# Reading a minibinder's interface with a CENP-V/GFA domain

The target is a bacterial CENP-V/GFA domain-containing protein: MSLKKYNGSCHCGKIRYELDLDLSKGTSKCNCSYCSKVRNWSSMVKPNAFHLITGENELGSYQFGTKSATHQFCKNCGVRLFTKGHLEELGGAFISVSLATLDNVDLEELITSPLWYADGLHNNWRTQPSEIRHL

The starting design is a 78-residue minibinder: GKRIRKIYKWEDLTLELVSKEEKDGKTYATFRLLDKYDKNGKPIDAEVIQIYDENKSEETAVSMAGQQFIFALLHKNQ

Backbone model:
Amino acid sequence: MSLKKYNGSCHCGKIRYELDLDLSKGTSKCNCSYCSKVRNWSSMVKPNAFHLITGENELGSYQFGTKSATHQFCKNCGVRLFTKGHLEELGGAFISVSLATLDNVDLEELITSPLWYADGLHNNWRTQPSEIRHL
Amino acid sequence: GKRIRKIYKWEDLTLELVSKEEKDGKTYATFRLLDKYDKNGKPIDAEVIQIYDENKSEETAVSMAGQQFIFALLHKNQ
């Protein structure tokens, strides 16, 4: 697989974006309380790979803790689409995009993509959790 | 030195492959973050372990380790 341009959207279609992504570079899931509730399966890109096409006024935002990350969802249909984060120490902004919101992605591309698991529930970012089958 | 350091670039990060261990058909690769400093100017001393099989390349593991570092530090600062 190689770098491709994907279109993404919420369920109602009010929010649409473009994304340049190479799925072979890795995808992730996490067992932390927030990721468990949204069933996060995402890939991380730099902002220059992401372009919101329409629906800025339909975006809702959710932050918690130190508020270093902004979780964005469609206010009309409720779908969480992406999370924007900023870490000045590590080169600035990053966007984690929910793979579930990609349109027209080949199922085989998703199935064969490399997958990494985060143990956010135990604040253990060193290695994966002991149980991943439910994620 | 006495060993060859395997150093990789991924986005704005520099990662060192510190060690690899083969177990049960999987590779456990430990990566260390280099040349990054926290808000107080102290070196960020962090390591992550990527687990992969022969179907995933070392290059892919580097990319996923880099993402794991960002993910971890973003959540740590929340």

The binder's helix lies across target Lys25, Met44, Phe94 and Trp116. To either side are target loops, one carrying Leu87, Glu89 and Leu90, the other Trp125 and Arg126. All structures and binding outcomes here are computed, not measured.

Each mutant is compared with the parent sequence, the best design up to that point.

## Along the helix

What does changing the binder's Asn77 to Asp do to affinity?

Prediction: nothing meaningful, so the parent stays. Just past the helix, Asn77 makes a backbone hydrogen bond to target Thr66. Asp only rests against that residue, suggesting the bond is dispensable.

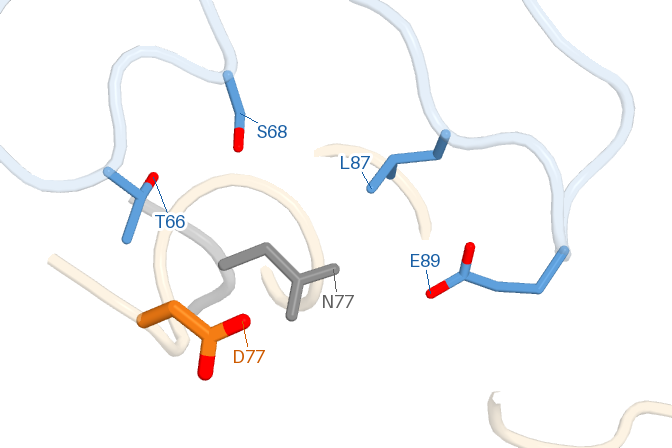
Asn77 to Asp near target Thr66 and Ser68, with the old side chain gray, the new one orange and target residues blue. Throughout, dashed lines are the polar contacts of just the one model drawn; the text counts only contacts that most of the models share.

Do Glu11 to Lys, Asp38 to Glu and Gln68 to Pro damage the interface?

Prediction: yes, severely, and no reliable pose emerges. In the parent, Gln68 touches target Trp116 and hydrogen-bonds to the backbone of Trp125 and Arg126. Proline cannot make those bonds and disrupts helices, so it is a natural suspect. But Lys11 could also be repelled by target Lys46, which Glu11 grazes. Asp38 has no steady contact.

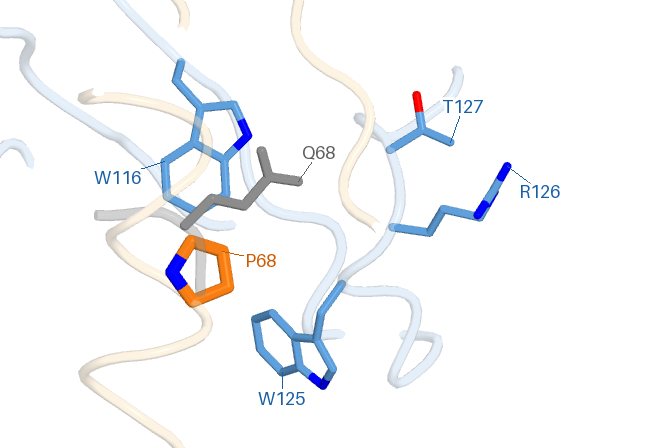
Gln68 to Pro, overlaid on the parent's pose beside target Trp116, Trp125 and Arg126.

Do Glu11 to Phe, Ile49 to Val and Ile70 to Ala give the target a stronger partner?

Prediction: no, a weaker one. Ile70 sits against target Met44 and Phe94, whereas Ala touches Met44 and Leu90, probably leaving this hydrophobic patch underfilled. Val49, on a strand, loses the backbone hydrogen bond to target Arg126. Phe11 meets target Val45 and Lys46, but the salt bridge from binder Asp12 to Lys46 disappears. Any of these could contribute.

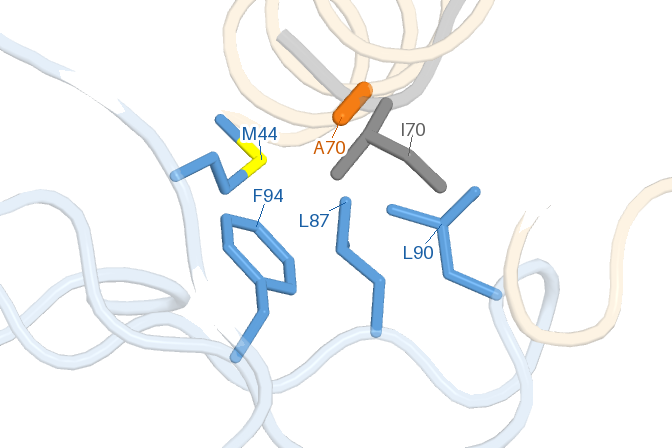
Ile70 to Ala among target Met44, Leu90 and Phe94.

Any binding penalty from Lys36 to Gln, Phe71 to Tyr and Ala72 to Leu?

Prediction: yes, a penalty. Gln36 gives up the loop's contact with target Leu90. Tyr71 trades target Cys30 and Trp116 for Met44, Trp125 and a hydrogen bond to Ser96, while Leu72 reaches beyond Trp125 to Arg126. Binder Ile49 loses its backbone bond, perhaps because the bulkier helix seats differently.

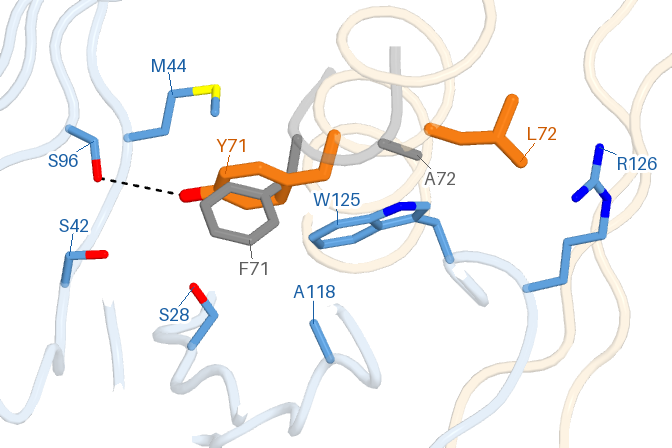
Phe71 to Tyr and Ala72 to Leu near target Met44, Ser96, Trp125 and Arg126.

What do Thr60 to Phe, Ile70 to Leu and Leu74 to Tyr do to affinity?

Prediction: they lower it. Phe60 touches target Pro114, as Thr did. Leu70 swaps target Phe94 for Leu90, and Tyr74 leaves Ser68 and Ala69 for Met44 and Phe94. Binder Leu13 and Lys36 both lose target Leu90, so the reshaped helix may fit at its neighbors' expense.

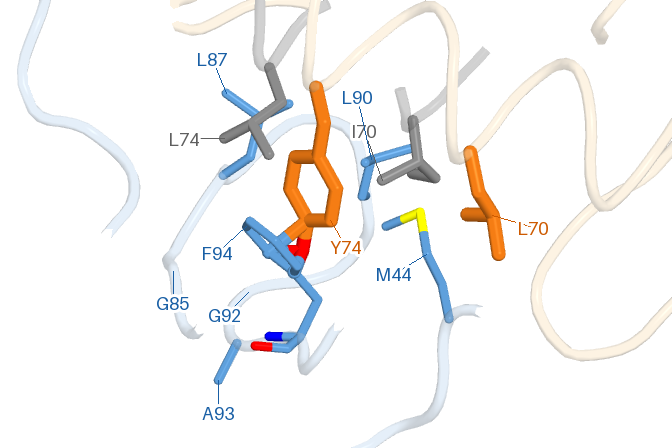
Leu74 to Tyr and Ile70 to Leu among target Met44, Leu87, Leu90 and Phe94.

Is the interface harmed by Glu11 to Lys, Lys36 to Leu and His75 to Glu?

Prediction: yes, badly, with no dependable pose. His75 lies against target Trp125 in the parent, and a carboxylate is a poor substitute beside an aromatic ring. The change at Lys36 could disturb its contact with target Leu90. Lys11 also appeared in the earlier collapse, so the blame remains uncertain.

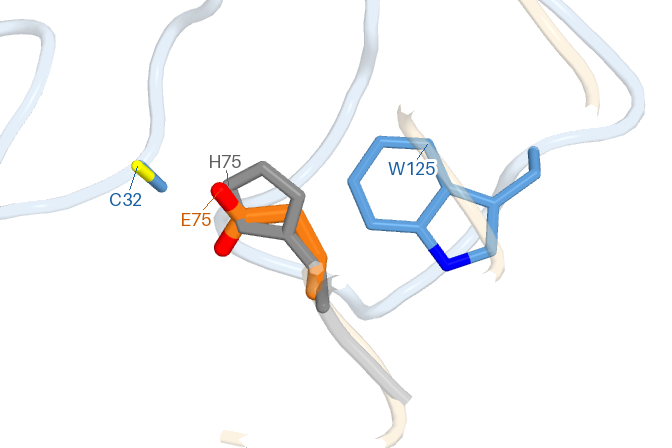
His75 to Glu near target Cys32 and Trp125.

## Around the target's Leu90 and Trp125 loops

Do Glu11 to Tyr, Thr30 to Phe and Lys36 to Phe make a stronger partner?

Prediction: no, an equivalent one, so the parent stays. Tyr11 leans on target Lys46, Phe36 covers Glu89 as well as Leu90, and Phe30 loses a faint contact with Arg126. Binder Ile49's backbone bond also goes, so gains and losses may cancel.

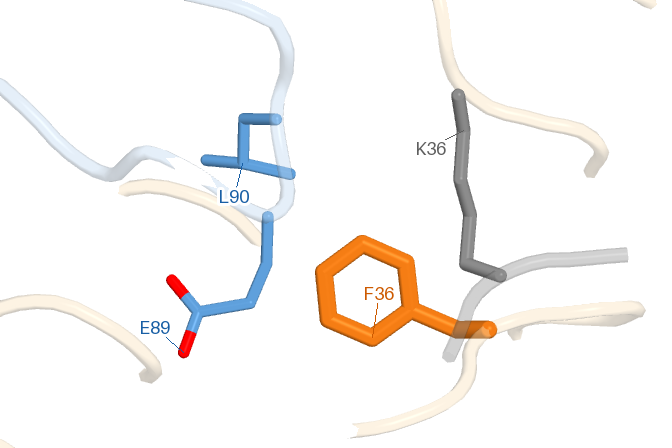
Lys36 to Phe beside target Glu89 and Leu90.

Is there a cost to Ala46 to Met, Thr60 to Ser and Phe71 to Val?

Prediction: none; binding improves, and this mutant becomes the parent. Val71 keeps target Trp116 and exchanges Cys30 for Trp125, while binder Ile49's backbone bond shifts from Arg126 to Trp125. A compact side chain may nestle between the tryptophans better than Phe or Tyr. Ser60 only brushes the target and Met46 makes no steady contact, but no change is tested alone.

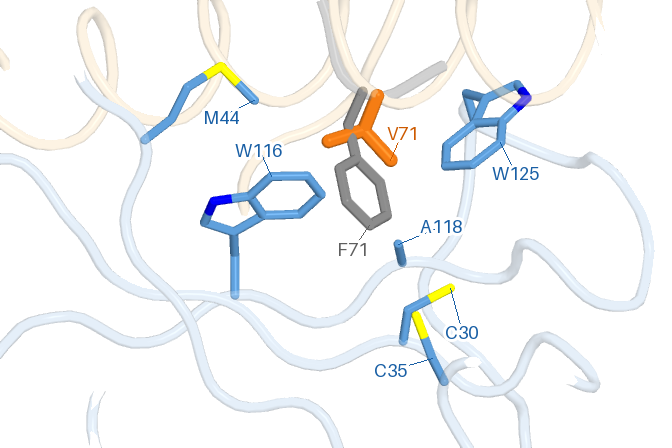
Phe71 to Val near target Cys30, Trp116 and Trp125.

How does Leu73 to Tyr affect affinity?

Prediction: it raises it, and Tyr73 is carried forward. This helix position already touches target Leu87, Glu89 and Leu90. Tyrosine keeps those contacts and adds a hydrogen bond to Glu89. A ring with a polar tip plausibly suits a loop that mixes leucines with an acid.

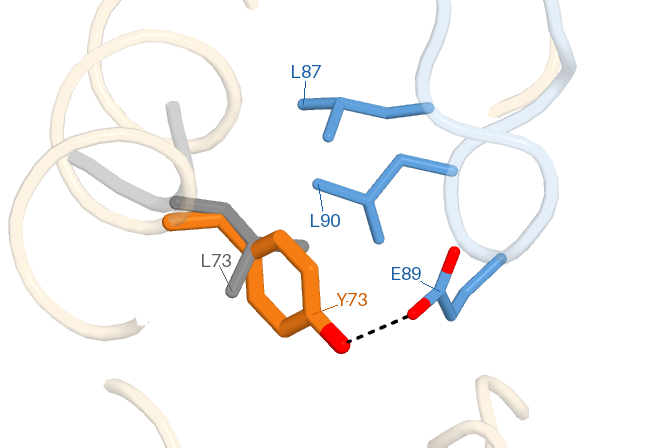
Leu73 to Tyr against target Leu87, Glu89 and Leu90.

Does Glu54 to Leu damage the interface?

Prediction: no, binding likely holds, and the parent is unchanged. Neither side chain at this loop position makes steady contact with the target.

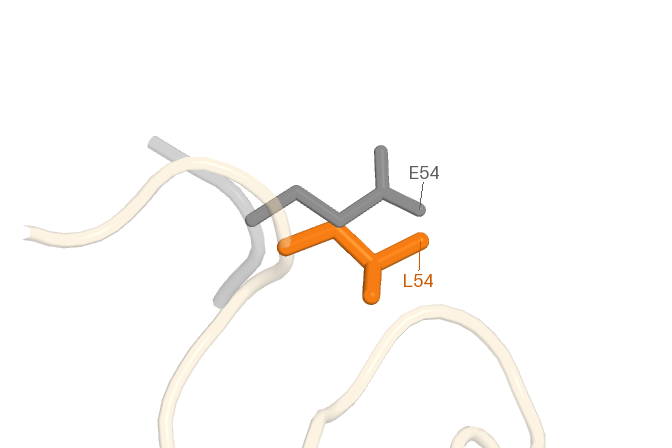
Glu54 to Leu, with no target residue close enough to draw.

Does Lys76 to Glu give the target a stronger partner?

Prediction: yes, and this is the new parent. Near the helix's end, Lys76 only skims target Asn123. Glu forms a salt bridge with target Arg126, replacing the one from binder Glu47, and binder Met46 and Val48 now touch that arginine too. Swapping a like charge for an opposite one probably helps hold it against the strand.

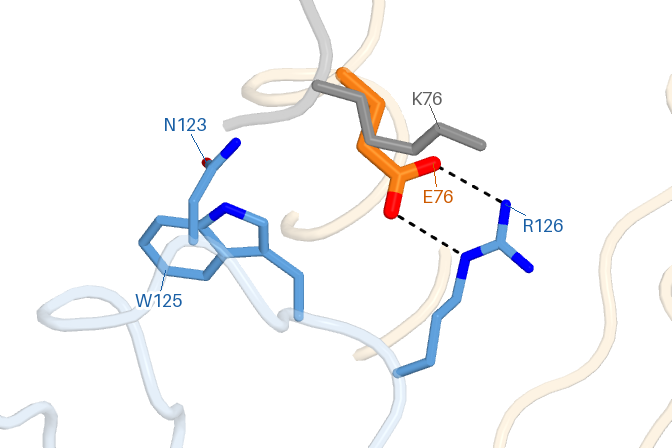
Lys76 to Glu near target Asn123, Trp125 and Arg126.

## The binder's loops and the helix's hydrophobic face

Any penalty from Tyr37 to Lys?

Prediction: none, and no bonus either, so the parent stays. Both side chains merely graze target Glu89, and the new positive charge forms no salt bridge.

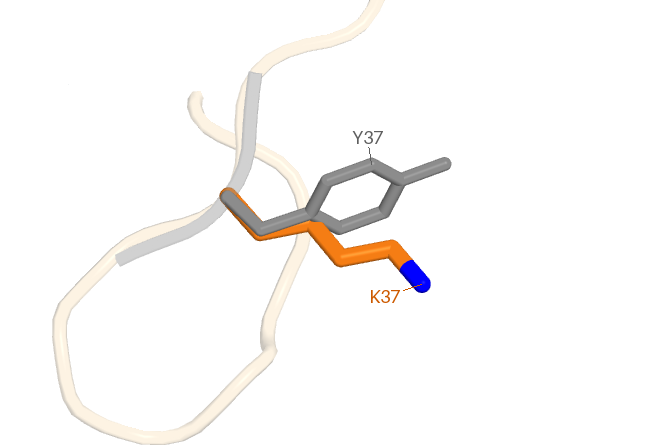
Tyr37 to Lys, with no target residue near enough to show.

What happens to affinity with Met46 to Lys, Ile70 to Val and Gln78 to Leu?

Prediction: it falls sharply. Binder Lys46 loses methionine's contact with target Arg126, possibly through charge repulsion. Val70 keeps target Met44 and Phe94 but no longer reaches Leu90, and the terminal Leu78 moves from target Ser68 to Gly65. Binder Gln67 also loses a hydrogen bond to target Trp116. The individual costs cannot be separated.

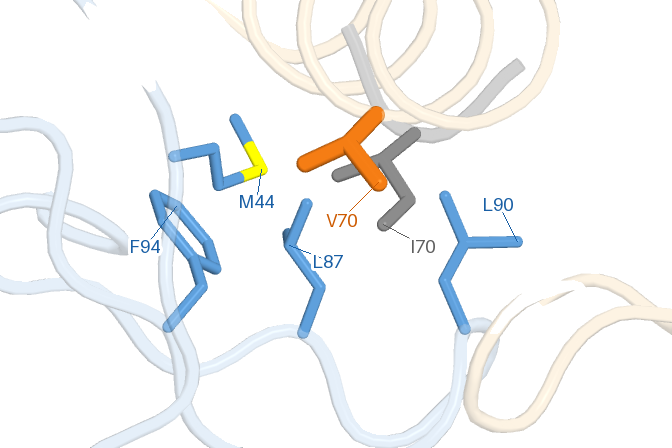
Ile70 to Val among target Met44, Leu90 and Phe94.

Does Asn40 to Lys hurt the interface?

Prediction: yes, binding likely suffers. Neither residue at this loop position steadily touches the target, so direct contacts do not explain the result. The effect may be indirect, since binder Met46 and Val48 lose target Arg126.

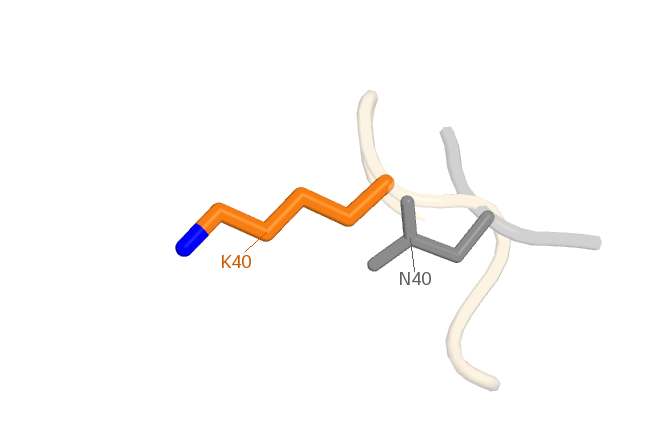
Asn40 to Lys, with no target residue within drawing range.

Would Tyr73 to Glu make a stronger partner?

Prediction: no, a much weaker one. Glu still touches target Leu87 and Leu90, but loses both the contact and the hydrogen bond with Glu89. An acid beside another acid and two leucines is probably a worse match than either Leu or Tyr.

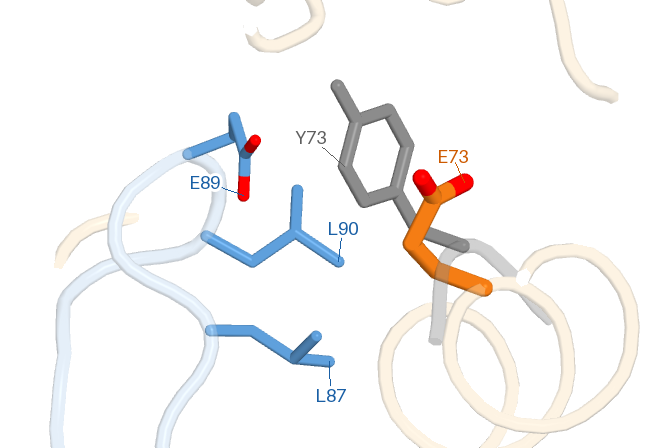
Tyr73 to Glu beside target Leu87, Glu89 and Leu90.

Is there a binding penalty from Ile4 to Val, Glu54 to Leu and Lys56 to Val?

Prediction: none; it is a bonus, and all three are kept. Lys56 hydrogen-bonds to the backbone of target Leu115, whereas Val makes a nonpolar contact with Pro114. Binder Ser60 gains a hydrogen bond to the backbone of target Ser24. Positions 4 and 54 stay off the interface, and Leu54 alone was neutral earlier, so Val56 is the likeliest contributor, though unproven.

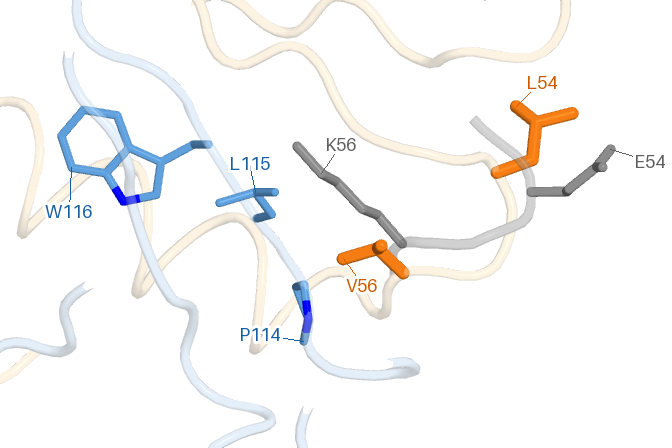
Lys56 to Val and Glu54 to Leu, shown with target Pro114, Leu115 and Trp116.

## What this target wants

That last mutant is the best overall, predicted to bind far better than the start: GKRVRKIYKWEDLTLELVSKEEKDGKTYATFRLLDKYDKNGKPIDMEVIQIYDLNVSEESAVSMAGQQFIVAYLHENQ

It carries Val4, Met46, Leu54, Val56, Ser60, Val71, Tyr73 and Glu76.

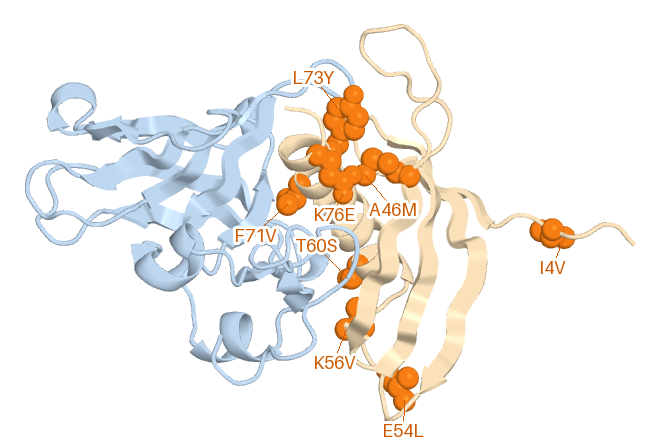
The final complex, with the target pale blue, the binder pale orange and changed side chains as orange spheres.

The predictions favor a helix that combines snug hydrophobic packing with well-placed polar groups. The clearest preferences, each tested alone, are Tyr73 against the target's Leu87, Glu89 and Leu90, and an acid at binder position 76 facing target Arg126.

With less certainty, they favor Ile70 and Leu74 over target Phe94, a compact Val71 between target Trp116 and Trp125, Met46 against target Arg126, and Val56 on target Pro114. Binder Gln68 and His75 are worth keeping for their hold on the Trp125 loop. Binder Ser63 and Gln67, never varied, hydrogen-bond to the backbone of target Lys25.

The predictions argue against an acid at binder position 73 and lysine at 40. Proline at 68, lysine at 11 or 46, glutamate at 75 and replacements for Ile70 also look risky, though each was tried only alongside other changes.